# Fitting a nanobody to an archaeal HTH protein

The target is an HTH (helix-turn-helix) domain-containing protein from an Altiarchaeales archaeon, possibly just one domain of it. The binder is a 124-residue nanobody. Nothing here is measured in a lab: every structure and binding effect is a computational prediction.

Target sequence: MKSELSPIDNAIVKTIKDARRPISTYKLAKETKLSWSTVNSHCYKLKSFGILDMMSKRTPFGQKKMLWSVVKRR

Starting nanobody: QVQLVESGGSLVQPGGSLRLSCAASGRTFSILDVGWFRQAPGKEREFVAAIIWVIGRPNYADSAKGRFTLSRDNTKNTVYLQMNSLKPDDTAVYYCAARTRPSRSYSPAQFAYWGQGTQVTVSS

Modelled complex:
């Protein structure tokens, strides 16, 4: 039960799909009106389920920023 | 808890087409995949096609590629299997199945929820 998808997971995936580009945890939290920590934990869950991919980029100030996208074919 | 109801099975002639439907109800937000399996008499259930529920990405068995199309209607919690160029070898009971836990395989054991099946018969 705990390891199943929830309505929050469905909402996060829809938001990422609608963005049509990789989207940061921060922007996801803003768009879904959820806390950053809630979005972060659900995104990692969705990655473990094979639904999301994660990539990192550095900001102009050198900080590491995580971006989320739906898994592509292949 | 997820409930699945198949419909659309029929008798068709070789070369014909048929569309199967699978309506999901219950905790549909928990679904990872919904797919189709088939079982001919005396044979084991075999994978036909599945769709990742939340992203709508289908995957097909080799026997189905190019002839069958699996799609989801986002508004109805329903998946459709469009079967074209049907052959006698496609004769089977077609089962809709769903799973809520990740797995790399499409074996029947990895799917927790099953419909009752719908008969497809391809015969002249």
């Amino acid at each position: 039960m705990k390891s199943e998808l929830s309505p929050i997971d469905n909402a996060i995936v829809k938001t990422i799909k609608d963005a049509r580009r990789p989207i940061s945890t921060y922007k996801l939290a803003k768009e879904t009106k959820l806390s950053w920590s809630t979005v972060n934990s659900h995104c990692y869950k969705l990655k473990s389920f094979g639904i999301l991919d994660m990539m990192s980029k550095r900001t102009p100030f050198g900080q590491k920023k995580m971006l989320w996208s739906v898994v592509k074919r292949r | 808890q997820v409930q699945l109801v198949e419909s659309g099975g029929s008798l068709v002639q070789p070369g014909g087409s048929l569309r199967l439907s699978c309506a999901a109800s219950g905790r549909t937000f928990s679904i990872l995949d919904v797919g189709w399996f088939r079982q001919a008499p005396g044979k084991e259930r075999e994978f036909v096609a599945a769709i990742i529920w939340v992203i709508g990405r289908p995957n097909y068995a080799d026997s189905a590629k190019g002839r069958f199309t699996l799609s989801r209607d986002n508004t109805k919690n329903t998946v459709y299997l469009q079967m074209n160029s049907l052959k006698p070898d496609d004769t089977a009971v077609y089962y809709c199945a769903a799973r809520t836990r990740p797995s790399r395989s499409y074996s029947p054991a990895q799917f927790a929820y099953w419909g009752q099946g719908t008969q497809v018969t391809v015969s002249s």

Residues are numbered sequentially along each chain, without an antibody numbering scheme.

All three binding loops start out touching the target. In CDR1, Arg27 forms a salt bridge with target Glu4, and Ser30 rests against the same residue. The nanobody's Phe29 lies on target Ser6 and Pro7, with a backbone hydrogen bond to Asn10, while its Leu32 meets target Phe49 and Ile51.

In CDR2, Val54 touches target Val13 and Ile51, Ile55 sits on target Val70, and Arg57 leans on target Arg73 while hydrogen bonding to the backbone of Lys72. In CDR3, Thr100 hydrogen bonds to target Glu4, and Pro102 rests on target Phe49.

Each variant is built from, and compared with, the best design so far, called the parent sequence.

## Variant 1: Phe29 and Ile31

Mutating phenylalanine 29 to leucine and isoleucine 31 to asparagine is predicted to yield a much looser binder. The model can no longer place the nanobody reliably. Leucine lacks the flat ring that covers target Ser6 and Pro7, and asparagine replaces a hydrophobic residue that only grazes target Leu5. Either could be responsible, and neither is kept.

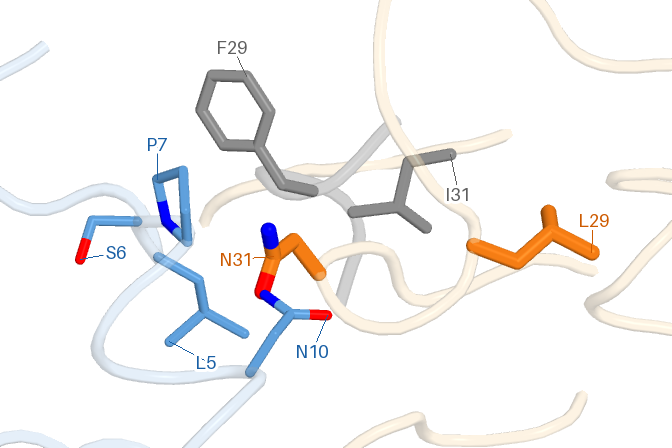
Phenylalanine 29 to leucine and isoleucine 31 to asparagine on the parent's pose, with old side chains gray, new ones orange, and target Leu5, Ser6, Pro7 and Asn10 blue. These views use one predicted model apiece and draw its polar contacts as dashes; the description keeps to bonds found in a majority of the models.

## Variant 2: Val54

Valine 54 to leucine appears highly beneficial to predicted binding. Valine touches target Val13 and Ile51, whereas leucine lies against the helical residues Asn10 and Val13 and adds a backbone hydrogen bond to target Lys17. Its extra reach probably seats CDR2 better along the helix. This becomes the parent sequence.

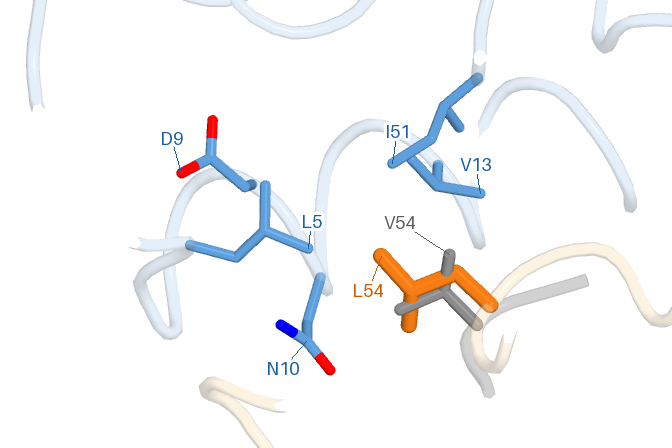
Valine 54 to leucine, beside target Asn10, Val13 and Ile51.

## Variant 3: Ile31 and Ile55

With isoleucines 31 and 55 both mutated to valine, modelled binding moves downward. Residue 31 still grazes target Leu5, and residue 55 still meets target Ile51, Val70 and Val71, so the contacts do not explain the drop. Losing a carbon at either site may leave the packing less snug. Both isoleucines stay.

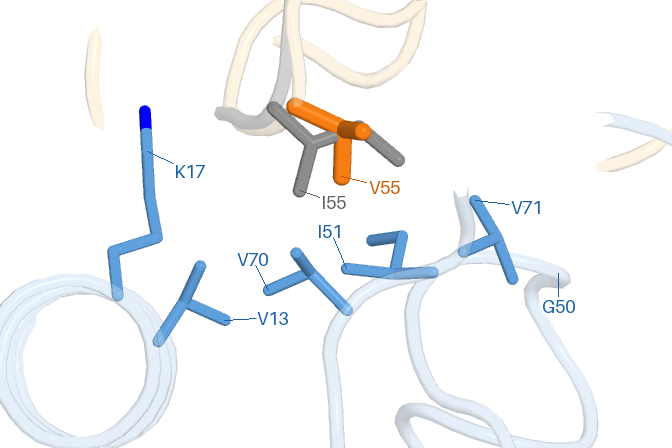
Isoleucine 55 to valine, with target Ile51, Val70 and Val71.

## Variant 4: Phe29 and Thr100

Phenylalanine 29 to glutamate, together with threonine 100 to valine, yields a far weaker predicted binder. The nanobody adopts a different pose, in which Glu29 merely brushes target Lys14 and Val100 has no lasting contact. A charge is probably a poor substitute for a ring on target Pro7, and valine lacks threonine's hydroxyl for bonding to target Glu4. The pair is discarded.

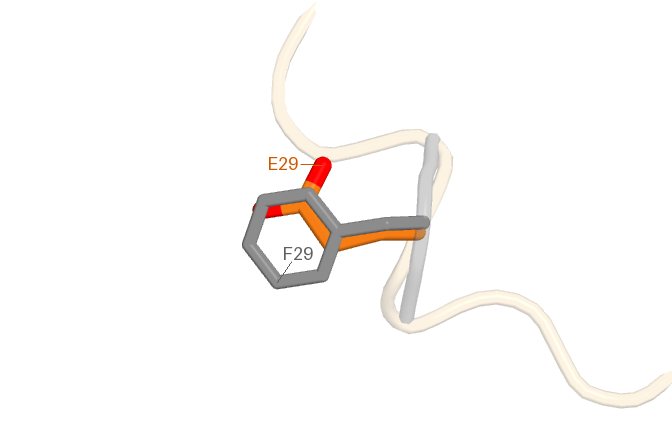
Phenylalanine 29 to glutamate, with the parent laid onto the new pose and no target residue near enough to draw.

## Variant 5: Leu32 and Arg101

Leucine 32 to phenylalanine and arginine 101 to glutamine together appear to help computed binding. Phe32 keeps leucine's partners, target Phe49 and Ile51. Where Arg101 hardly reaches target Ser3 and Glu4, Gln101 rests on target Lys2 and hydrogen bonds to the backbone of Ser3, although Thr100 loses its hydrogen bond to target Glu4. The larger ring could help, as could removing a positive charge near the lysine. Both mutations enter the parent sequence.

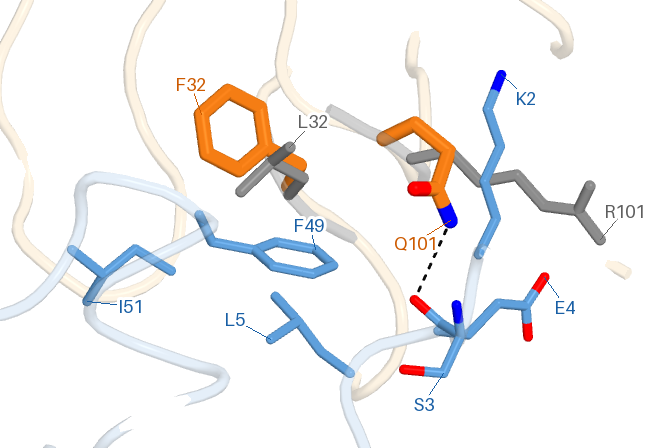
Leucine 32 to phenylalanine and arginine 101 to glutamine, among target Lys2, Ser3, Phe49 and Ile51.

## Variant 6: Phe29, Asp33 and Arg57

After phenylalanine 29 to tyrosine, aspartate 33 to glutamate and arginine 57 to threonine, predicted binding moves upward. Tyr29 preserves the contacts with target Ser6, Pro7 and Asn10, and residue 33 has no consistent target contact before or after. Thr57 only skims target Val71 and Arg73, but it may relieve repulsion between two neighbouring arginines. The contacts do not single out a cause, and all three mutations carry forward.

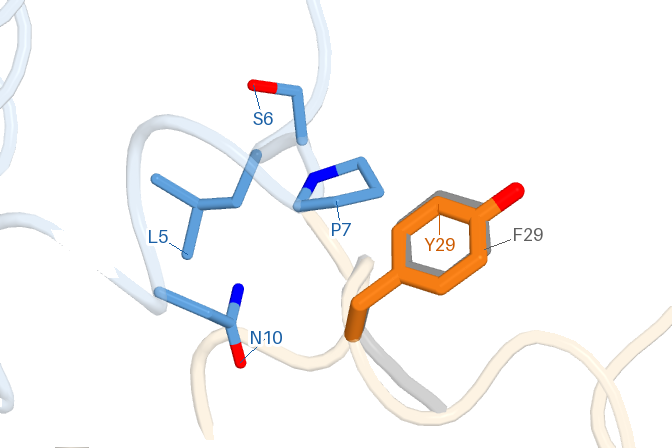
Phenylalanine 29 to tyrosine, next to target Ser6, Pro7 and Asn10.

## Variant 7: Phe32

Returning phenylalanine 32 to leucine yields a binder predicted to be about equal to the parent sequence. Both side chains touch target Leu5, Phe49 and Ile51. Elsewhere, Glu33 gains a salt bridge to target Arg74, Ile52 meets that same arginine, and Thr57 hydrogen bonds to the backbone of target Val71, with no net benefit. Phe32 stays, but its ring seems dispensable, hinting that position 101 matters more in variant 5.

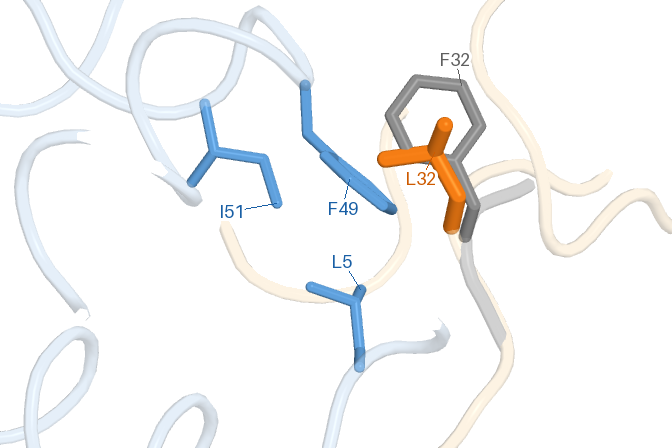
Phenylalanine 32 to leucine, facing target Leu5, Phe49 and Ile51.

## Variant 8: Ser30 and Gln101

Serine 30 to threonine plus glutamine 101 to asparagine appears inconsequential for modelled binding. Residue 30 remains against target Glu4, while Thr100 loses its contact there. Asn101 touches target Lys2 and Phe49 but lacks glutamine's hydrogen bonds to the backbone of target Lys2 and Ser3, suggesting that those bonds are not essential. The parent sequence is unchanged.

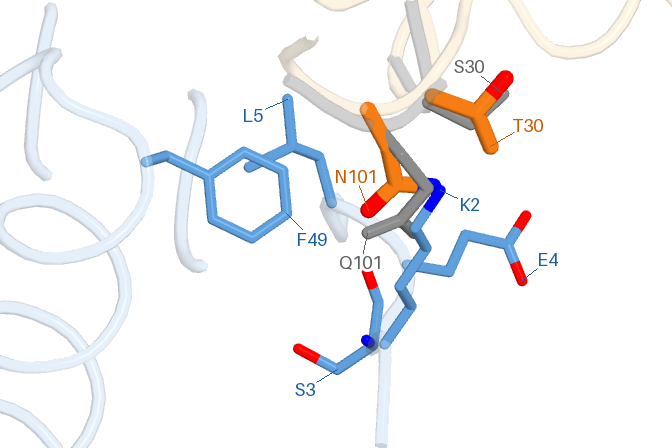
Serine 30 to threonine and glutamine 101 to asparagine, near target Lys2, Ser3, Glu4 and Phe49.

## Variant 9: Tyr29

Per the model, mutating tyrosine 29 to valine moves binding downward. Valine still touches target Ser6 and Pro7 and keeps the backbone hydrogen bond to Asn10, and Thr57 even gains one to the backbone of target Val71. A small branched side chain probably covers the proline less fully than an aromatic ring does. Tyrosine is retained.

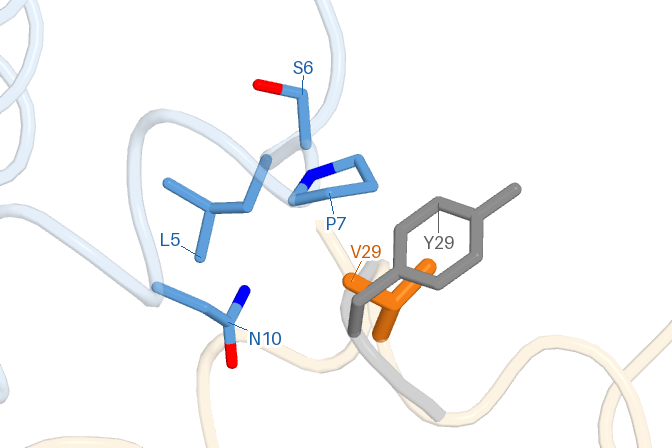
Tyrosine 29 to valine, beside target Ser6, Pro7 and Asn10.

## Variant 10: Tyr29, Leu54 and Thr57

Combining tyrosine 29 to threonine, leucine 54 to methionine and threonine 57 to serine is expected to yield a much looser binder. No dependable pose emerges. The ring on target Pro7 is gone, and a more flexible chain replaces the leucine on target Asn10 and Val13. Both are likelier causes than the lightly engaged residue 57, though the effects cannot be separated. None is adopted.

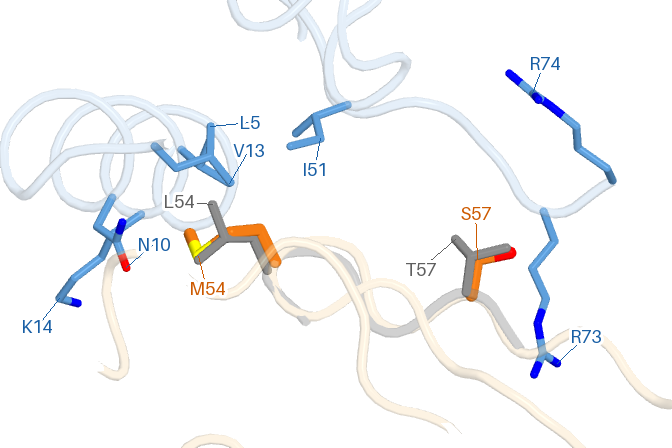
Leucine 54 to methionine and threonine 57 to serine on the parent's pose, with target Asn10, Val13 and Arg73.

## Variant 11: Tyr29, Ile55 and Pro102

Tyrosine 29 to phenylalanine, isoleucine 55 to serine and proline 102 to alanine together appear severely detrimental to predicted binding. The nanobody's placement becomes uncertain. Earlier parents accommodate Phe29, so suspicion falls on the other two: serine removes hydrophobic bulk facing target Ile51, Val70 and Val71, and alanine removes the rigid ring on target Phe49. The parent sequence stands.

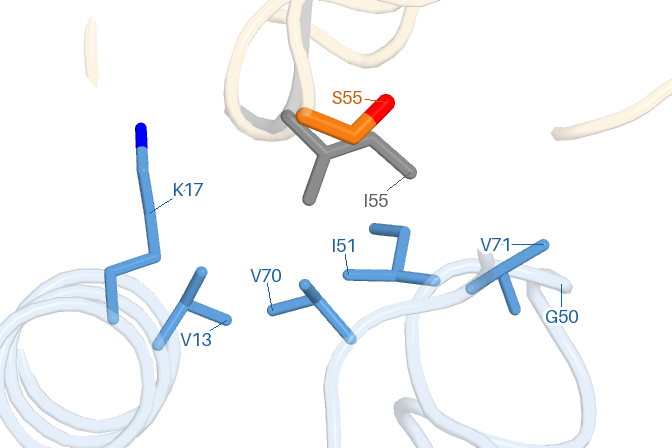
Isoleucine 55 to serine on the parent's pose, near target Ile51, Val70 and Val71.

## Variant 12: Arg27

After arginine 27 to glycine, computed binding moves neither up nor down appreciably. The salt bridge to target Glu4 disappears, and glycine makes no stable contact in its place. Salt bridges at a protein surface often add little, because water satisfies the separated charges well, and that may apply here. Arg27 remains.

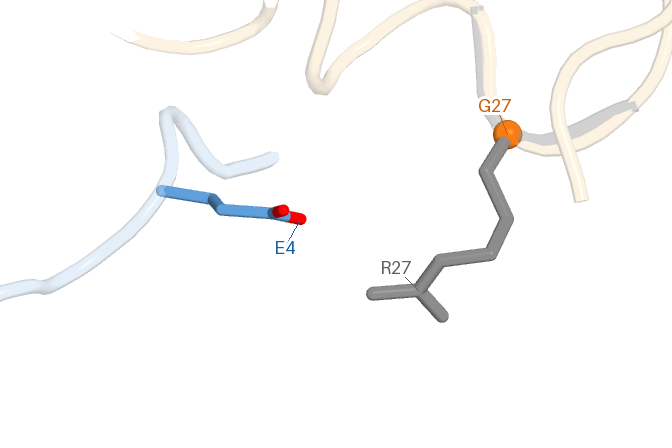
Arginine 27 to glycine, opposite target Glu4.

## Variant 13: Phe32 and Gln101

Phenylalanine 32 to leucine with glutamine 101 to leucine yields a binder modelled as roughly equivalent to the parent sequence. Residue 32 keeps its partners, while Leu101 trades the hydrogen bonds to target Lys2 and Ser3 for contact with Glu4. Pro102 now reaches target Lys2, and Thr57 bonds to the backbone of target Val71. Position 101 seems to accept several uncharged residues, though neither mutation is kept.

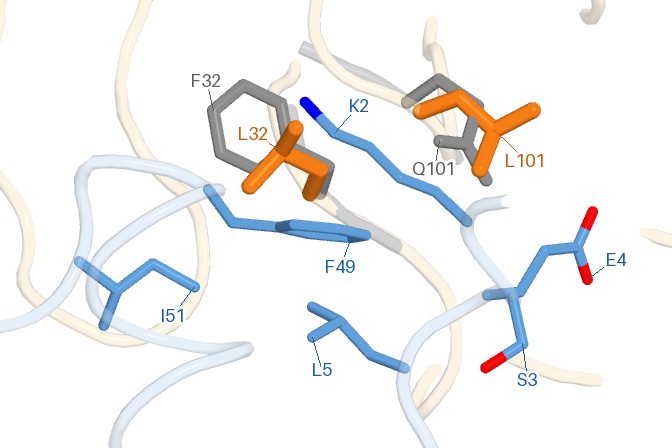
Phenylalanine 32 to leucine and glutamine 101 to leucine, among target Lys2, Glu4, Phe49 and Ile51.

## Variant 14: Leu54

Leucine 54 to isoleucine appears detrimental to predicted binding. Isoleucine keeps target Val13 and the backbone hydrogen bond to Lys17, but touches target Ile51 in place of Asn10, as the original valine does. Since the two isomers are the same size, shape is the likely cause: branching next to the backbone seems to fit this helix less well. Leucine stays.

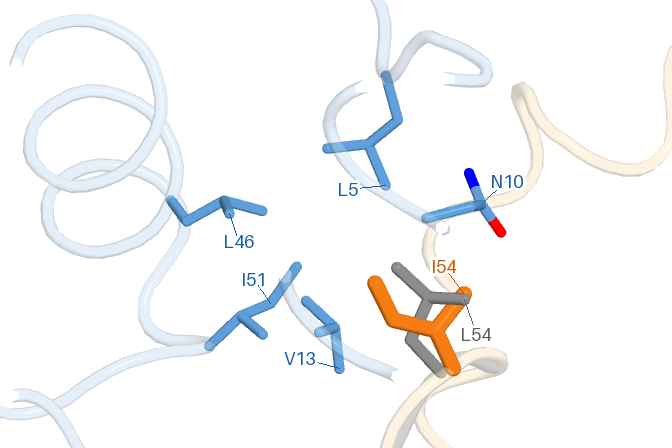
Leucine 54 to isoleucine, with target Asn10, Val13 and Ile51.

## Variant 15: Ile55, Pro58 and Pro102

With isoleucine 55 to threonine, proline 58 to phenylalanine and proline 102 to valine, modelled binding moves sharply downward. Thr55 holds target Ile51 and Val70 but loses Val71, and residue 58 loses its faint contact with target Arg73. Val102 still meets target Phe49, and Leu54 picks up target Ile51. A hydroxyl in a hydrophobic patch could be costly, as could removing two prolines that restrain the loops. The variant is dropped.

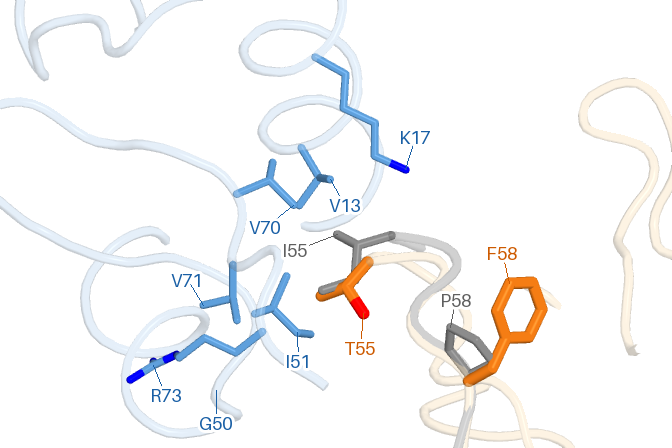
Isoleucine 55 to threonine and proline 58 to phenylalanine, near target Ile51, Val70, Val71 and Arg73.

## Variant 16: Ile52 and Leu54

Isoleucine 52 to phenylalanine and leucine 54 to serine yield a far looser binder in the prediction, which finds no trustworthy pose. Serine is probably too small and polar to replace leucine on target Asn10 and Val13. Ile52 only brushes target Ile51, but a bulky ring there might also distort CDR2. Neither mutation carries forward.

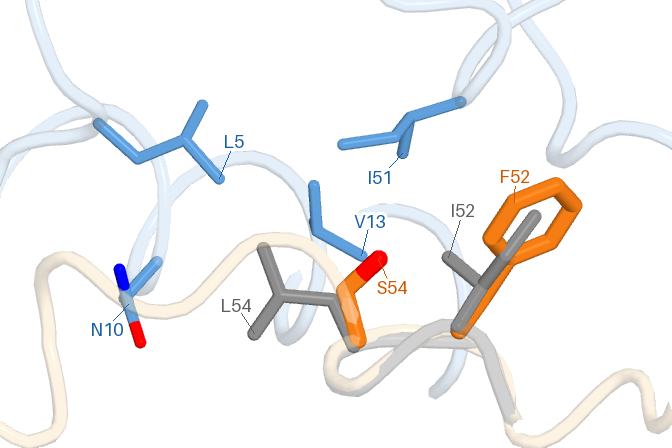
Isoleucine 52 to phenylalanine and leucine 54 to serine on the parent's pose, beside target Asn10, Val13 and Ile51.

## Variant 17: Tyr29 and Ile31

Tyrosine 29 to lysine plus isoleucine 31 to valine appears very harmful to computed binding. The complex cannot be modelled with confidence. A flexible, charged lysine plausibly suits target Ser6 and Pro7 poorly. However, every variant that changes Ile31 also falls behind, so that residue may matter despite its slight contact with target Leu5. The parent sequence is retained.

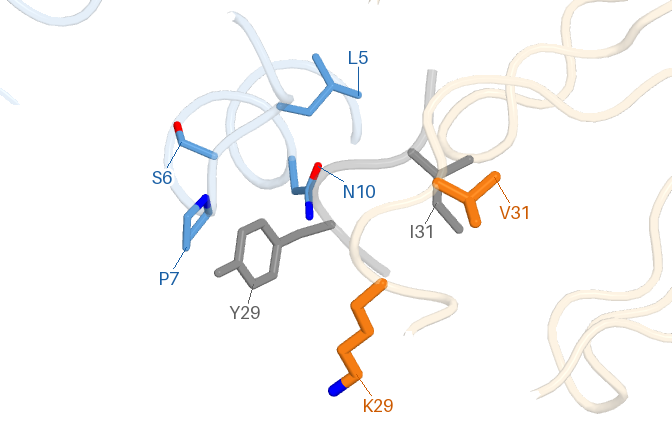
Tyrosine 29 to lysine and isoleucine 31 to valine on the parent's pose, with target Leu5, Ser6 and Pro7.

## Variant 18: Ser30, Leu54 and Thr57

After serine 30 to aspartate, leucine 54 to arginine and threonine 57 to tyrosine, predicted binding moves steeply downward. Without a reliable pose, any explanation is tentative. Aspartate would face the like-charged target Glu4, arginine would bring a charge to target Val13, and tyrosine might crowd target Arg73. All three are set aside.

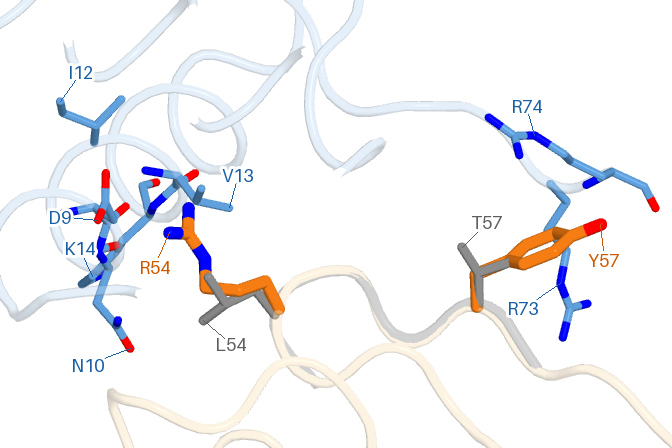
Leucine 54 to arginine and threonine 57 to tyrosine on the parent's pose, near target Asn10, Val13 and Arg73.

## The resulting design

The best design is variant 6, predicted to bind far better than the start. It carries phenylalanine 29 to tyrosine, leucine 32 to phenylalanine, aspartate 33 to glutamate, valine 54 to leucine, arginine 57 to threonine and arginine 101 to glutamine, and its interface is modelled with confidence.

Final nanobody: QVQLVESGGSLVQPGGSLRLSCAASGRTYSIFEVGWFRQAPGKEREFVAAIIWLIGTPNYADSAKGRFTLSRDNTKNTVYLQMNSLKPDDTAVYYCAARTQPSRSYSPAQFAYWGQGTQVTVSS

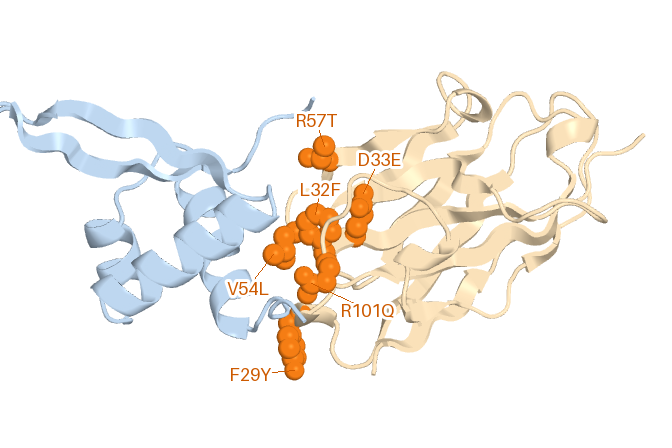
The whole final complex, with the target pale blue, the nanobody pale orange, and side chains that differ from the start as orange spheres.

## What this target wants

The predictions most clearly favor leucine at binder position 54, against target Asn10 and Val13, and an aromatic ring at position 29, over target Ser6 and Pro7. Single mutations support both preferences.

They also favor hydrophobic cover nearby. Binder position 32 takes leucine or phenylalanine against target Leu5, Phe49 and Ile51. Isoleucine looks preferable at binder position 55, on target Ile51, Val70 and Val71, and the binder's Ile31 and Pro102 seem worth keeping, although these three are tested only in combinations.

The polar contacts look more forgiving. The salt bridge from binder Arg27 is dispensable, and position 101 accepts several uncharged side chains. Replacing the binder's arginines at 57 and 101, near target Arg73 and Lys2, accompanies predicted gains, though neither mutation is isolated.

The changes to avoid, by these predictions, are removing the ring at 29, placing valine or isoleucine at 54, and putting small polar or charged side chains at 29, 54 or 55.